Mutating a minibinder against a DUF1330 domain-containing protein

The target was a DUF1330 domain-containing protein from Alphaproteobacteria.

Target sequence: MTAHVIVIAKPDPGKAAGAKKYAESVQPLLKAAGVAPKLKGPIVETLAGKSSPATALVLEFPDHAAAKAFFEQEAYQDLIPLRDDSFLHMEIHILGPSA

Starting binder sequence: SLLDERELRESGREIERRFGSERNARIAAELALERGLSEEEAVIFALVTFGVDPDDREGERLFRRFVRAFFRVKR

This is the structural model for those sequences.
């Protein structure tokens, strides 16, 4: 059963170059995994919460194990310090199957 | 200038059409200006915030037009 990952990412304005480098470094990993964003764009309106300015992203993986493996691979793990330095907020969640 | 104001409006309308939120683009540019970012840094911040594909040269050019005009109008 396919698995979906939702990402909410709020870049730090003072670290824009780092956020760009992170995005550019993750893109080839997603491509190698055969994953393209199912949805990607800015959060245009927040009805509850504190998200803007931020990007929302939905990724589709073959299954839960593939999603976990992507984020556990050494190449991604090596980017975590850059990620944590460059974003004020980063949520990455593997979603359960729809009802 | 009047030219800068026109450019800001025109690029803002195009951002609204293509990406759905001129308002968020203005917020991103305003935050960049308040933080003392260079024009180039502000463009990068806006592009990242909107998730613009690194290969989308038209999108990059559009945000550059917007940020440049915004900085000239607001500075």
């Amino acid at each position: 059963m396919t698995a979906h990952v939702i990402v909410i990412a709020k870049p730090d304005p003072g670290k824009a170059a780092g956020a760009k480098k992170y995005a550019e470094s993750v893109q080839p990993l997603l491509k190698a995994a055969g994953v393209a964003p199912k949805l990607k764009g800015p959060i245009v309106e927040t009805l509850a919460g504190k998200s803007s300015p931020a990007t929302a992203l939905v990724l589709e993986f073959p299954d839960h194990a593939a999603a976990k493996a992507f984020f556990e691979q050494e190449a991604y793990q090596d980017l975590i310090p850059l990620r944590d330095d460059s974003f004020l907020h980063m949520e990455i969640h593997i979603l359960g199957p729809s009802a | 200038s009047l030219l800068d104001e026109r450019e800001l409006r025109e690029s803002g309308r195009e951002i609204e059409r293509r990406f759905g939120s001129e308002r968020n683009a203005r917020i991103a540019a305003e935050l960049a200006l308040e933080r003392g970012l260079s024009e180039e840094e502000a463009v990068i911040f806006a592009l990242v915030t909107f998730g613009v594909d690194p290969d989308d040269r038209e999108g990059e050019r559009l945000f550059r037009r917007f940020v440049r005009a915004f900085f000239r109008v607001k500075r």

Every structure and binding effect described here was computed, not measured.

Round 1 tried L37F/G51P. Computationally, this binder bound less well than the starting design, which remained the current lead. Both positions lay in binder loops, where Leu37 had rested against target Pro13 and Gly51 had grazed target Lys40 and Thr55. The variant could not be placed reliably on the target. Proline restricts a backbone that glycine leaves flexible, but either mutation could have been responsible.

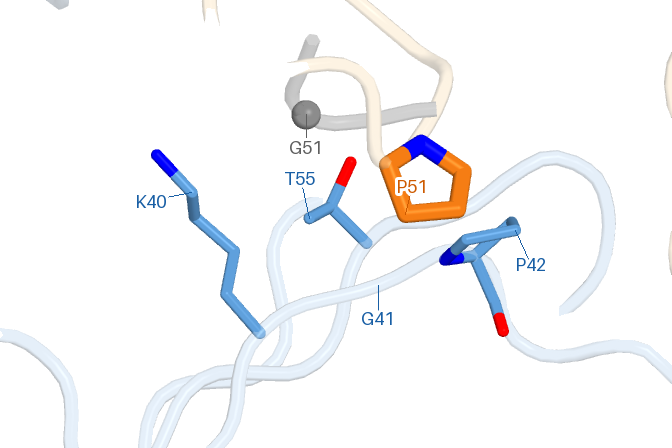
G51P, overlaid on the earlier design's pose near target Lys40, Gly41, Pro42 and Thr55, with the old residue in gray, the new in orange and the target's in blue. These views use one predicted model apiece and draw its polar contacts as dashes; the text counts only contacts that most of the models share.

In round 2, the S21M/V48Q variant was predicted to be a worse binder than the current lead and was dropped. The binder's loop residue Ser21 had touched target Val44, while Val48, in its third helix, had nestled against target Pro11, Ala19 and Lys20. No dependable model of the new complex emerged. A polar glutamine may have suited that largely nonpolar patch poorly, though its effect was not isolated.

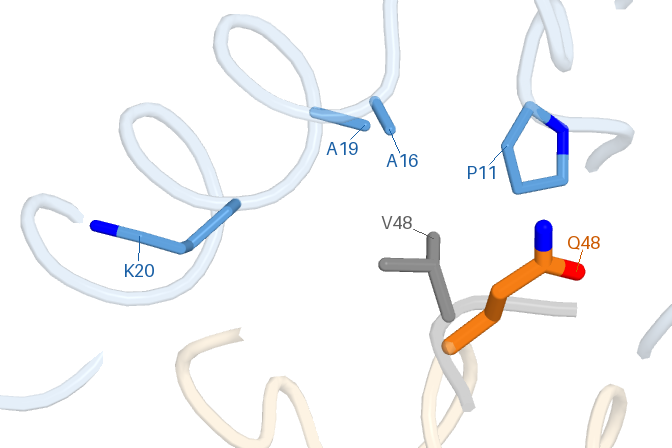
V48Q beside target Pro11, Ala16, Ala19 and Lys20.

Round 3 introduced N24A, which improved predicted binding relative to the current lead. In the binder's second helix, Asn24 had hydrogen-bonded to the backbone of target Ile43 and touched target Val44. Alanine gave up that bond and lay against target Pro42 and Val44, while binder Arg23 gained a hydrogen bond to the target's Val44 backbone. The smaller side chain plausibly let the helix settle closer. N24A was carried forward.

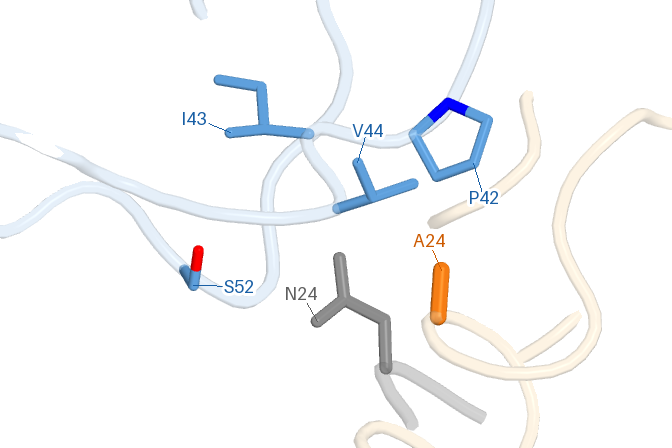
N24A with target Pro42, Ile43, Val44 and Ser52.

Round 4 tested T49I, and in the calculations this binder compared favorably with the current lead. Thr49, in the binder's third helix, had contacted target Pro53 and made a backbone hydrogen bond to target Thr55. Isoleucine kept both and also reached target Pro11, Pro42 and Ala54. Exchanging a hydroxyl for hydrocarbon probably suited this proline-rich surface. T49I was kept.

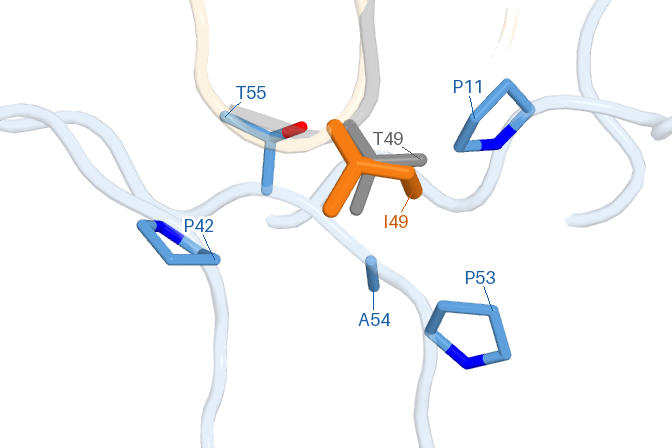
T49I among target Pro11, Pro42, Pro53, Ala54 and Thr55.

In round 5, the A24L variant was modelled as a far worse binder than the current lead. Binder Ala24 had sat against target Pro42, and with leucine there was no trustworthy bound arrangement to inspect. Since alanine had also outperformed asparagine, the likely lesson was that this position had little room. Alanine stayed.

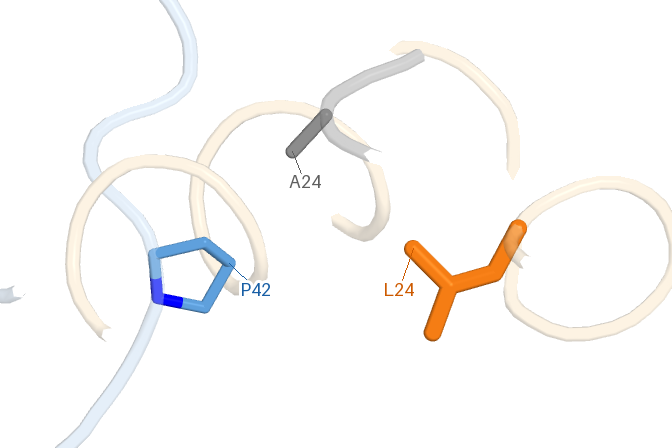
A24L, overlaid on the earlier design's pose, next to target Pro42.

Round 6 made F50V, which left the design a much poorer predicted binder than the current lead. Phe50, in the binder's third helix, had packed against target Pro42, which valine scarcely reached. Binder Ile49 also lost Pro42, and binder Leu31 and Phe45 lost target Pro53, although new contacts appeared with target Val44 and Ala16. Aromatic rings stack well on proline, and valine was probably too short to substitute. Phenylalanine was retained.

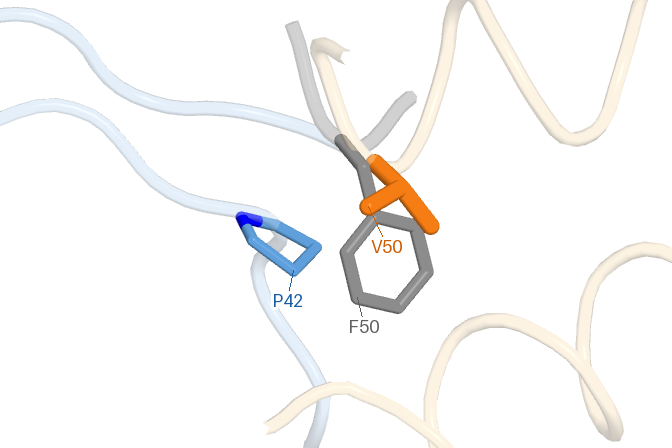
F50V beside target Pro42.

Round 7 tried L37H/F50V. Computationally, this binder fared far worse than the current lead and was discarded. Binder Leu37 and Phe50 had covered target Pro13 and Pro42, respectively, but the variant's placement was too uncertain to read. F50V had been very damaging alone, so the result said little about the histidine.

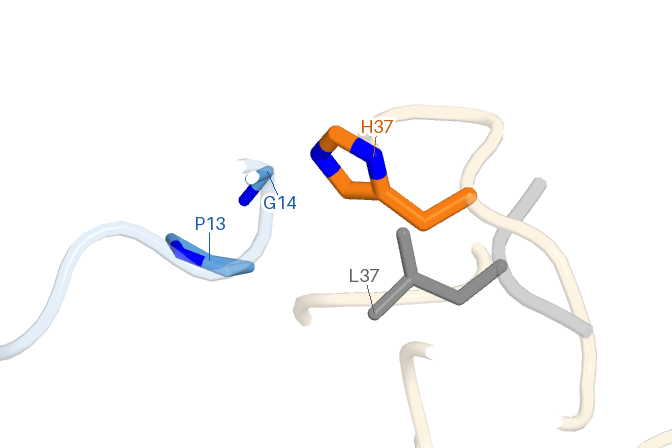
L37H near target Pro13 and Gly14.

In round 8, the I49V variant was predicted to be about as good a binder as the current lead, which kept its isoleucine. Valine held on to target Pro53 and the backbone bond to target Thr55, but not to target Pro11, Pro42 or Ala54. Those were threonine's contacts too, so nonpolar character, more than extra reach, may have explained the earlier gain from isoleucine.

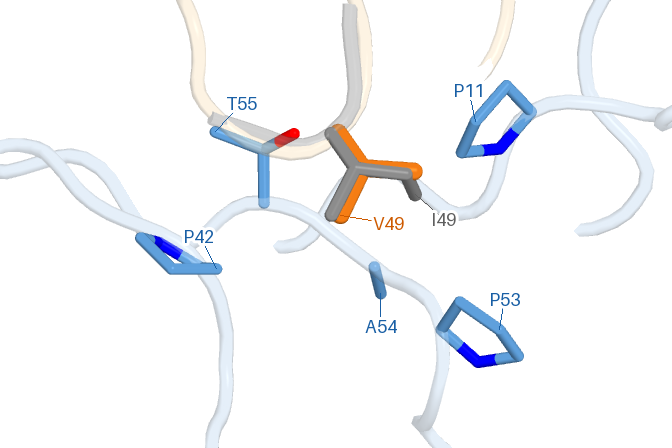
I49V among target Pro11, Pro42, Pro53, Ala54 and Thr55.

Round 9 introduced L31F, which sharply weakened predicted binding relative to the current lead and was not kept. Leu31, in the binder's second helix, had spanned target Pro13 and Pro53. Phenylalanine touched only Pro13, and binder Phe45 and Ile49 lost Pro53 as well. The rigid ring may have been too bulky here, although the lost contacts alone did not establish a cause.

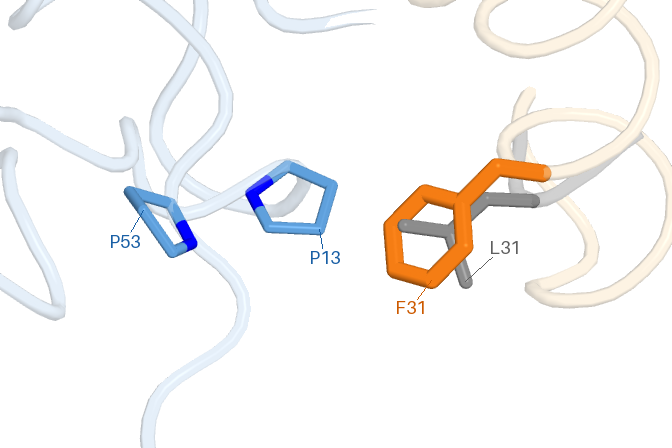
L31F with target Pro13 and Pro53.

Round 10 tested R35T, and the modelled binder bound comparably to the current lead, which stayed unchanged. Arg35, in the binder's second helix, had only brushed target Pro13 in that design, whereas threonine packed against it. Binder Leu31, Phe45 and Ile49 all lost target Pro53 at no evident cost, suggesting that the same losses did not explain the previous round.

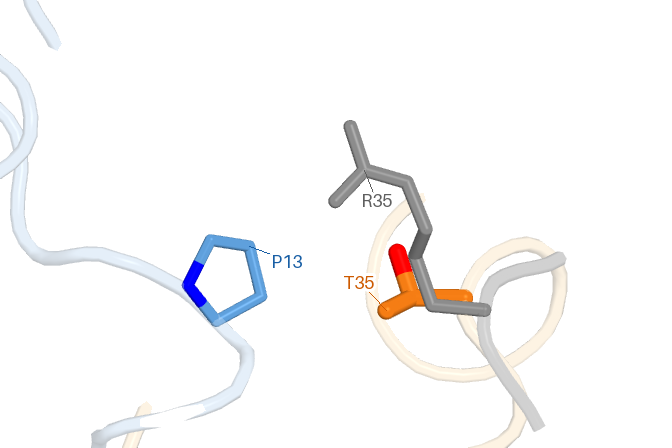
R35T next to target Pro13.

In round 11, the F45D variant was computed to be a far worse binder than the current lead and was rejected. Phe45, in the binder's third helix, had lain against target Pro11, Pro13 and Pro53. The variant yielded no reliable complex. Aspartate probably failed because it removed the ring and put a negative charge among prolines, close to target Asp12.

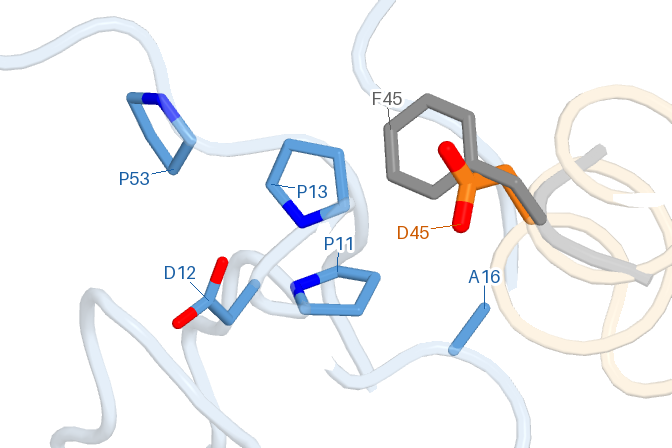
F45D with target Pro11, Asp12, Pro13, Ala16 and Pro53.

Round 12 tried R23V/I49N, which made the design a far poorer predicted binder than the current lead. Binder Arg23 had been in only faint contact with target Val44, and valine found no consistent partner. Binder Asn49 kept target Pro53 and Thr55 and hydrogen-bonded to the target's Ala54 backbone, but lost target Pro11 and Pro42. This fitted a nonpolar preference at position 49, though losing the arginine could also have mattered. Neither mutation was kept.

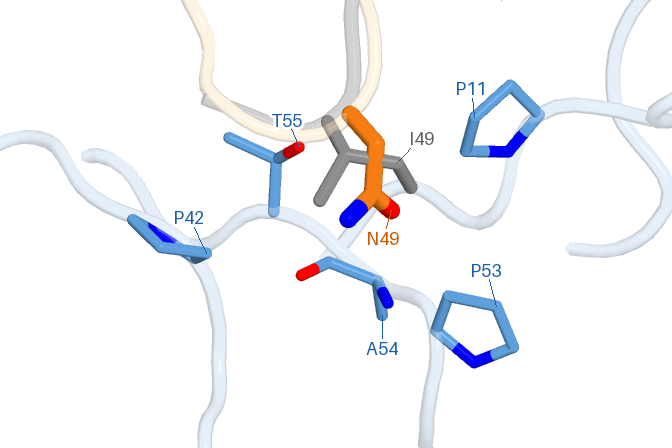
I49N among target Pro11, Pro42, Pro53, Ala54 and Thr55.

Round 13 made L31E. Computationally, this binder bound more favorably than the current lead. Like leucine, binder Glu31 touched target Pro13, but it also formed a salt bridge with target Lys10. Binder Arg35 settled onto Pro13, while binder positions 31, 45 and 49 again let go of target Pro53. Charge pairing, which neither leucine nor phenylalanine could offer, was the likely benefit. L31E was carried forward.

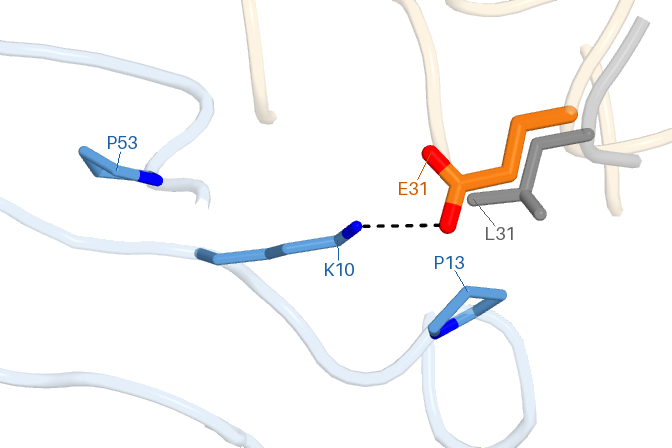
L31E with target Lys10, Pro13 and Pro53.

In round 14, the L37V/F45Y variant was predicted to be a better binder than the current lead, and replaced it. Binder Tyr45 preserved the ring's contacts with target Pro11 and Pro13, added target Asp12 and hydrogen-bonded to target Lys10. Binder Val37 only skimmed target Pro13 and Gly14. Elsewhere, binder Arg23 regained its bond to the target's Val44 backbone, and binder Pro54 left target Glu24 and Gln27. The tyrosine hydroxyl was an appealing explanation, but neither mutation was tested alone.

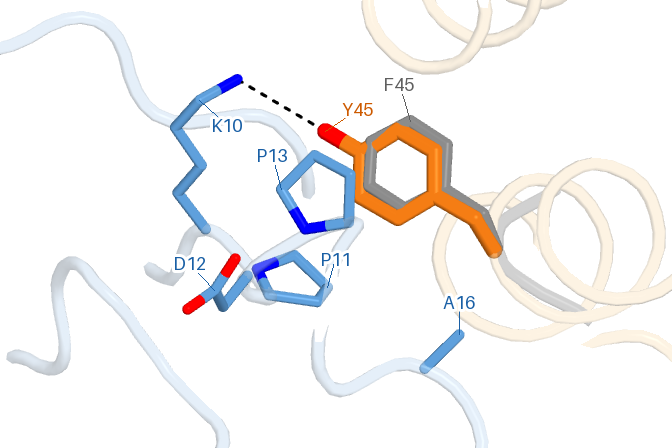
F45Y with target Lys10, Pro11, Asp12, Pro13 and Ala16.

Round 15 introduced I44E, which left predicted binding about equal to that of the current lead. Ile44, in the binder's third helix, had leaned on target Ala16 and Lys20. Glutamate kept both and added target Ala17 without forming a salt bridge to the lysine, while binder Arg23 lost one with target Glu45. Glutamate's carbon stem apparently supplied enough packing. Isoleucine stayed.

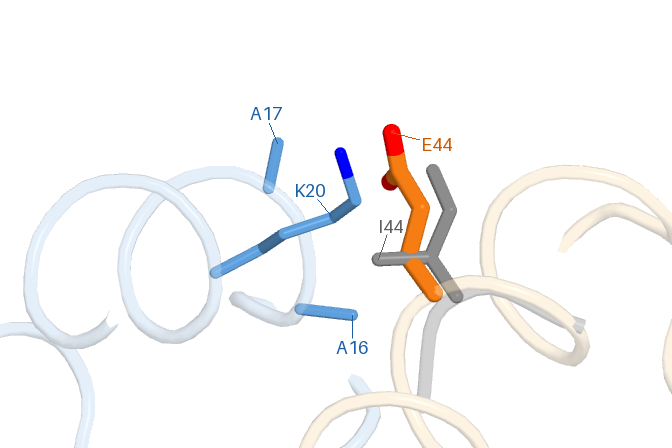
I44E beside target Ala16, Ala17 and Lys20.

Round 16 tested S21M/R35W, and in the calculations this binder compared very unfavorably with the current lead. Binder Arg35 had by then formed a salt bridge with target Asp12. Tryptophan lost it and lay against target Pro13 and Leu88, while binder Met21, like the serine before it, hardly met the target. Binder Arg23 lost its links to target Val44 and Glu45, and binder Tyr45 lost target Asp12. Added bulk at either site may have shifted the interface. Both mutations were dropped.

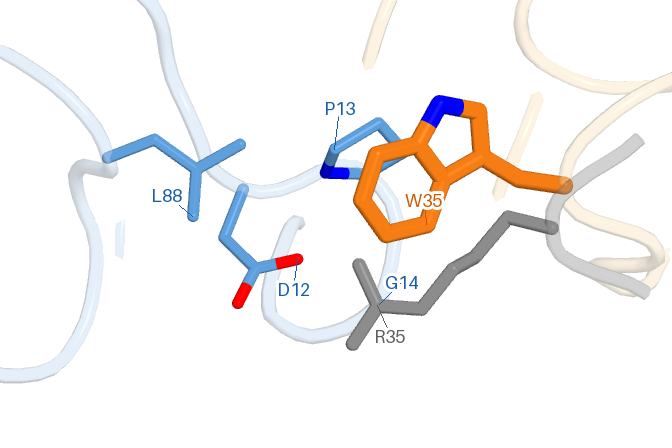
R35W with target Asp12, Pro13, Gly14 and Leu88.

In round 17, the V48E variant was modelled as a worse binder than the current lead and was set aside. Binder Val48 had contacted target Pro11, Ala19 and Lys20, but glutamate kept only the lysine, with no salt bridge, and binder Ile49 lost target Pro42. Together with the earlier glutamine variant, this suggested a need for nonpolar packing despite the positive charge nearby.

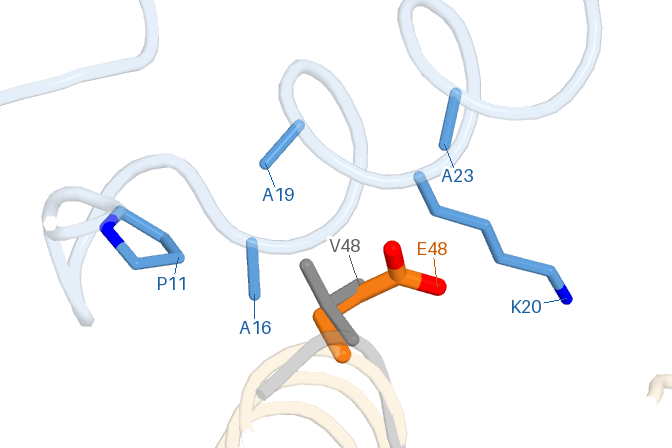
V48E with target Pro11, Ala16, Ala19, Lys20 and Ala23.

Round 18 made R35S, giving a binder predicted to be roughly equivalent to the current lead, which kept its arginine. Serine still touched target Pro13 but gave up the salt bridge to target Asp12. That bridge therefore seemed dispensable, and its loss was unlikely to account for the result with S21M/R35W.

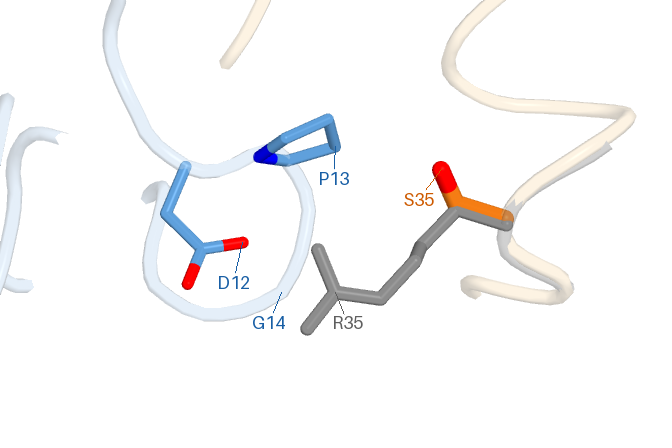
R35S near target Asp12, Pro13 and Gly14.

Round 19 tried E41Q. Computationally, this binder bound comparably to the current lead, and the mutation was not adopted. Glu41, in the binder's third helix, had just reached target Ala16, and glutamine made similarly glancing contacts with target Pro13, Gly14 and Ala16. Charge appeared to matter little at this peripheral position.

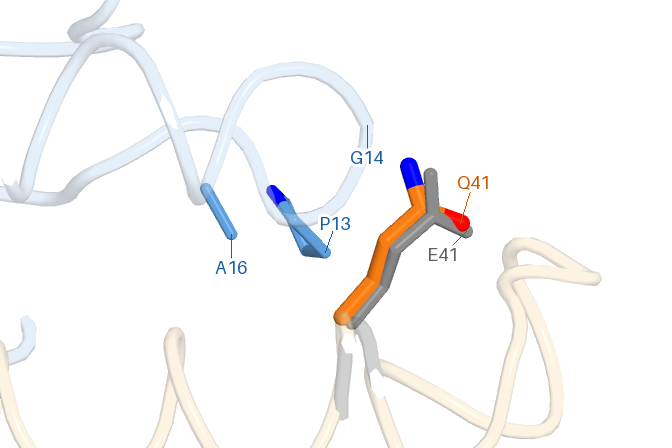
E41Q near target Pro13, Gly14 and Ala16.

The best design overall was the one from round 14, carrying N24A/L31E/L37V/F45Y/T49I. It was predicted to bind far better than the starting design, and its interface was modelled with confidence.

Final binder sequence: SLLDERELRESGREIERRFGSERAARIAAEEALERGVSEEEAVIYALVIFGVDPDDREGERLFRRFVRAFFRVKR

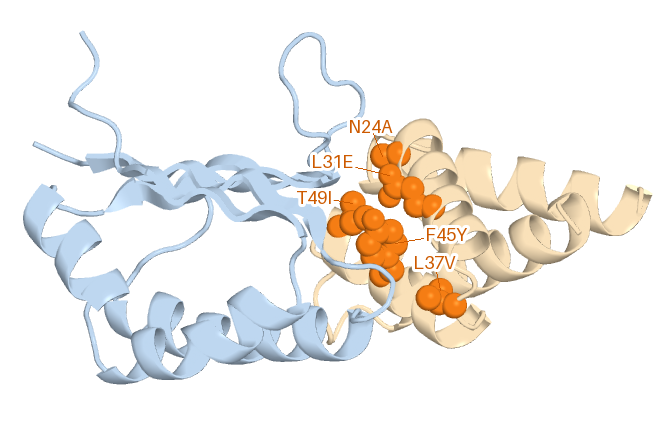
The whole final complex, with the target in pale blue, the binder in pale orange and the side chains that differ from the start as orange spheres.

The predictions favored a binder whose third helix covered the target's Pro11, Pro13 and Pro42 with aromatic and nonpolar side chains. On the binder, that meant a ring at position 45 (tyrosine in the best design), valine at 48, isoleucine or valine at 49, and phenylalanine at 50, helped by a small alanine at 24 in the second helix. Polar contacts bordered this core, with binder Glu31 and Tyr45 engaging target Lys10, and binder Arg23 reaching target Val44 and Glu45. Binder positions 35, 41 and 44 tolerated the polar replacements tried singly. The predictions argued against bulk at binder position 24, phenylalanine at 31, a negative charge at 45 or 48, and shortening the side chain at 50.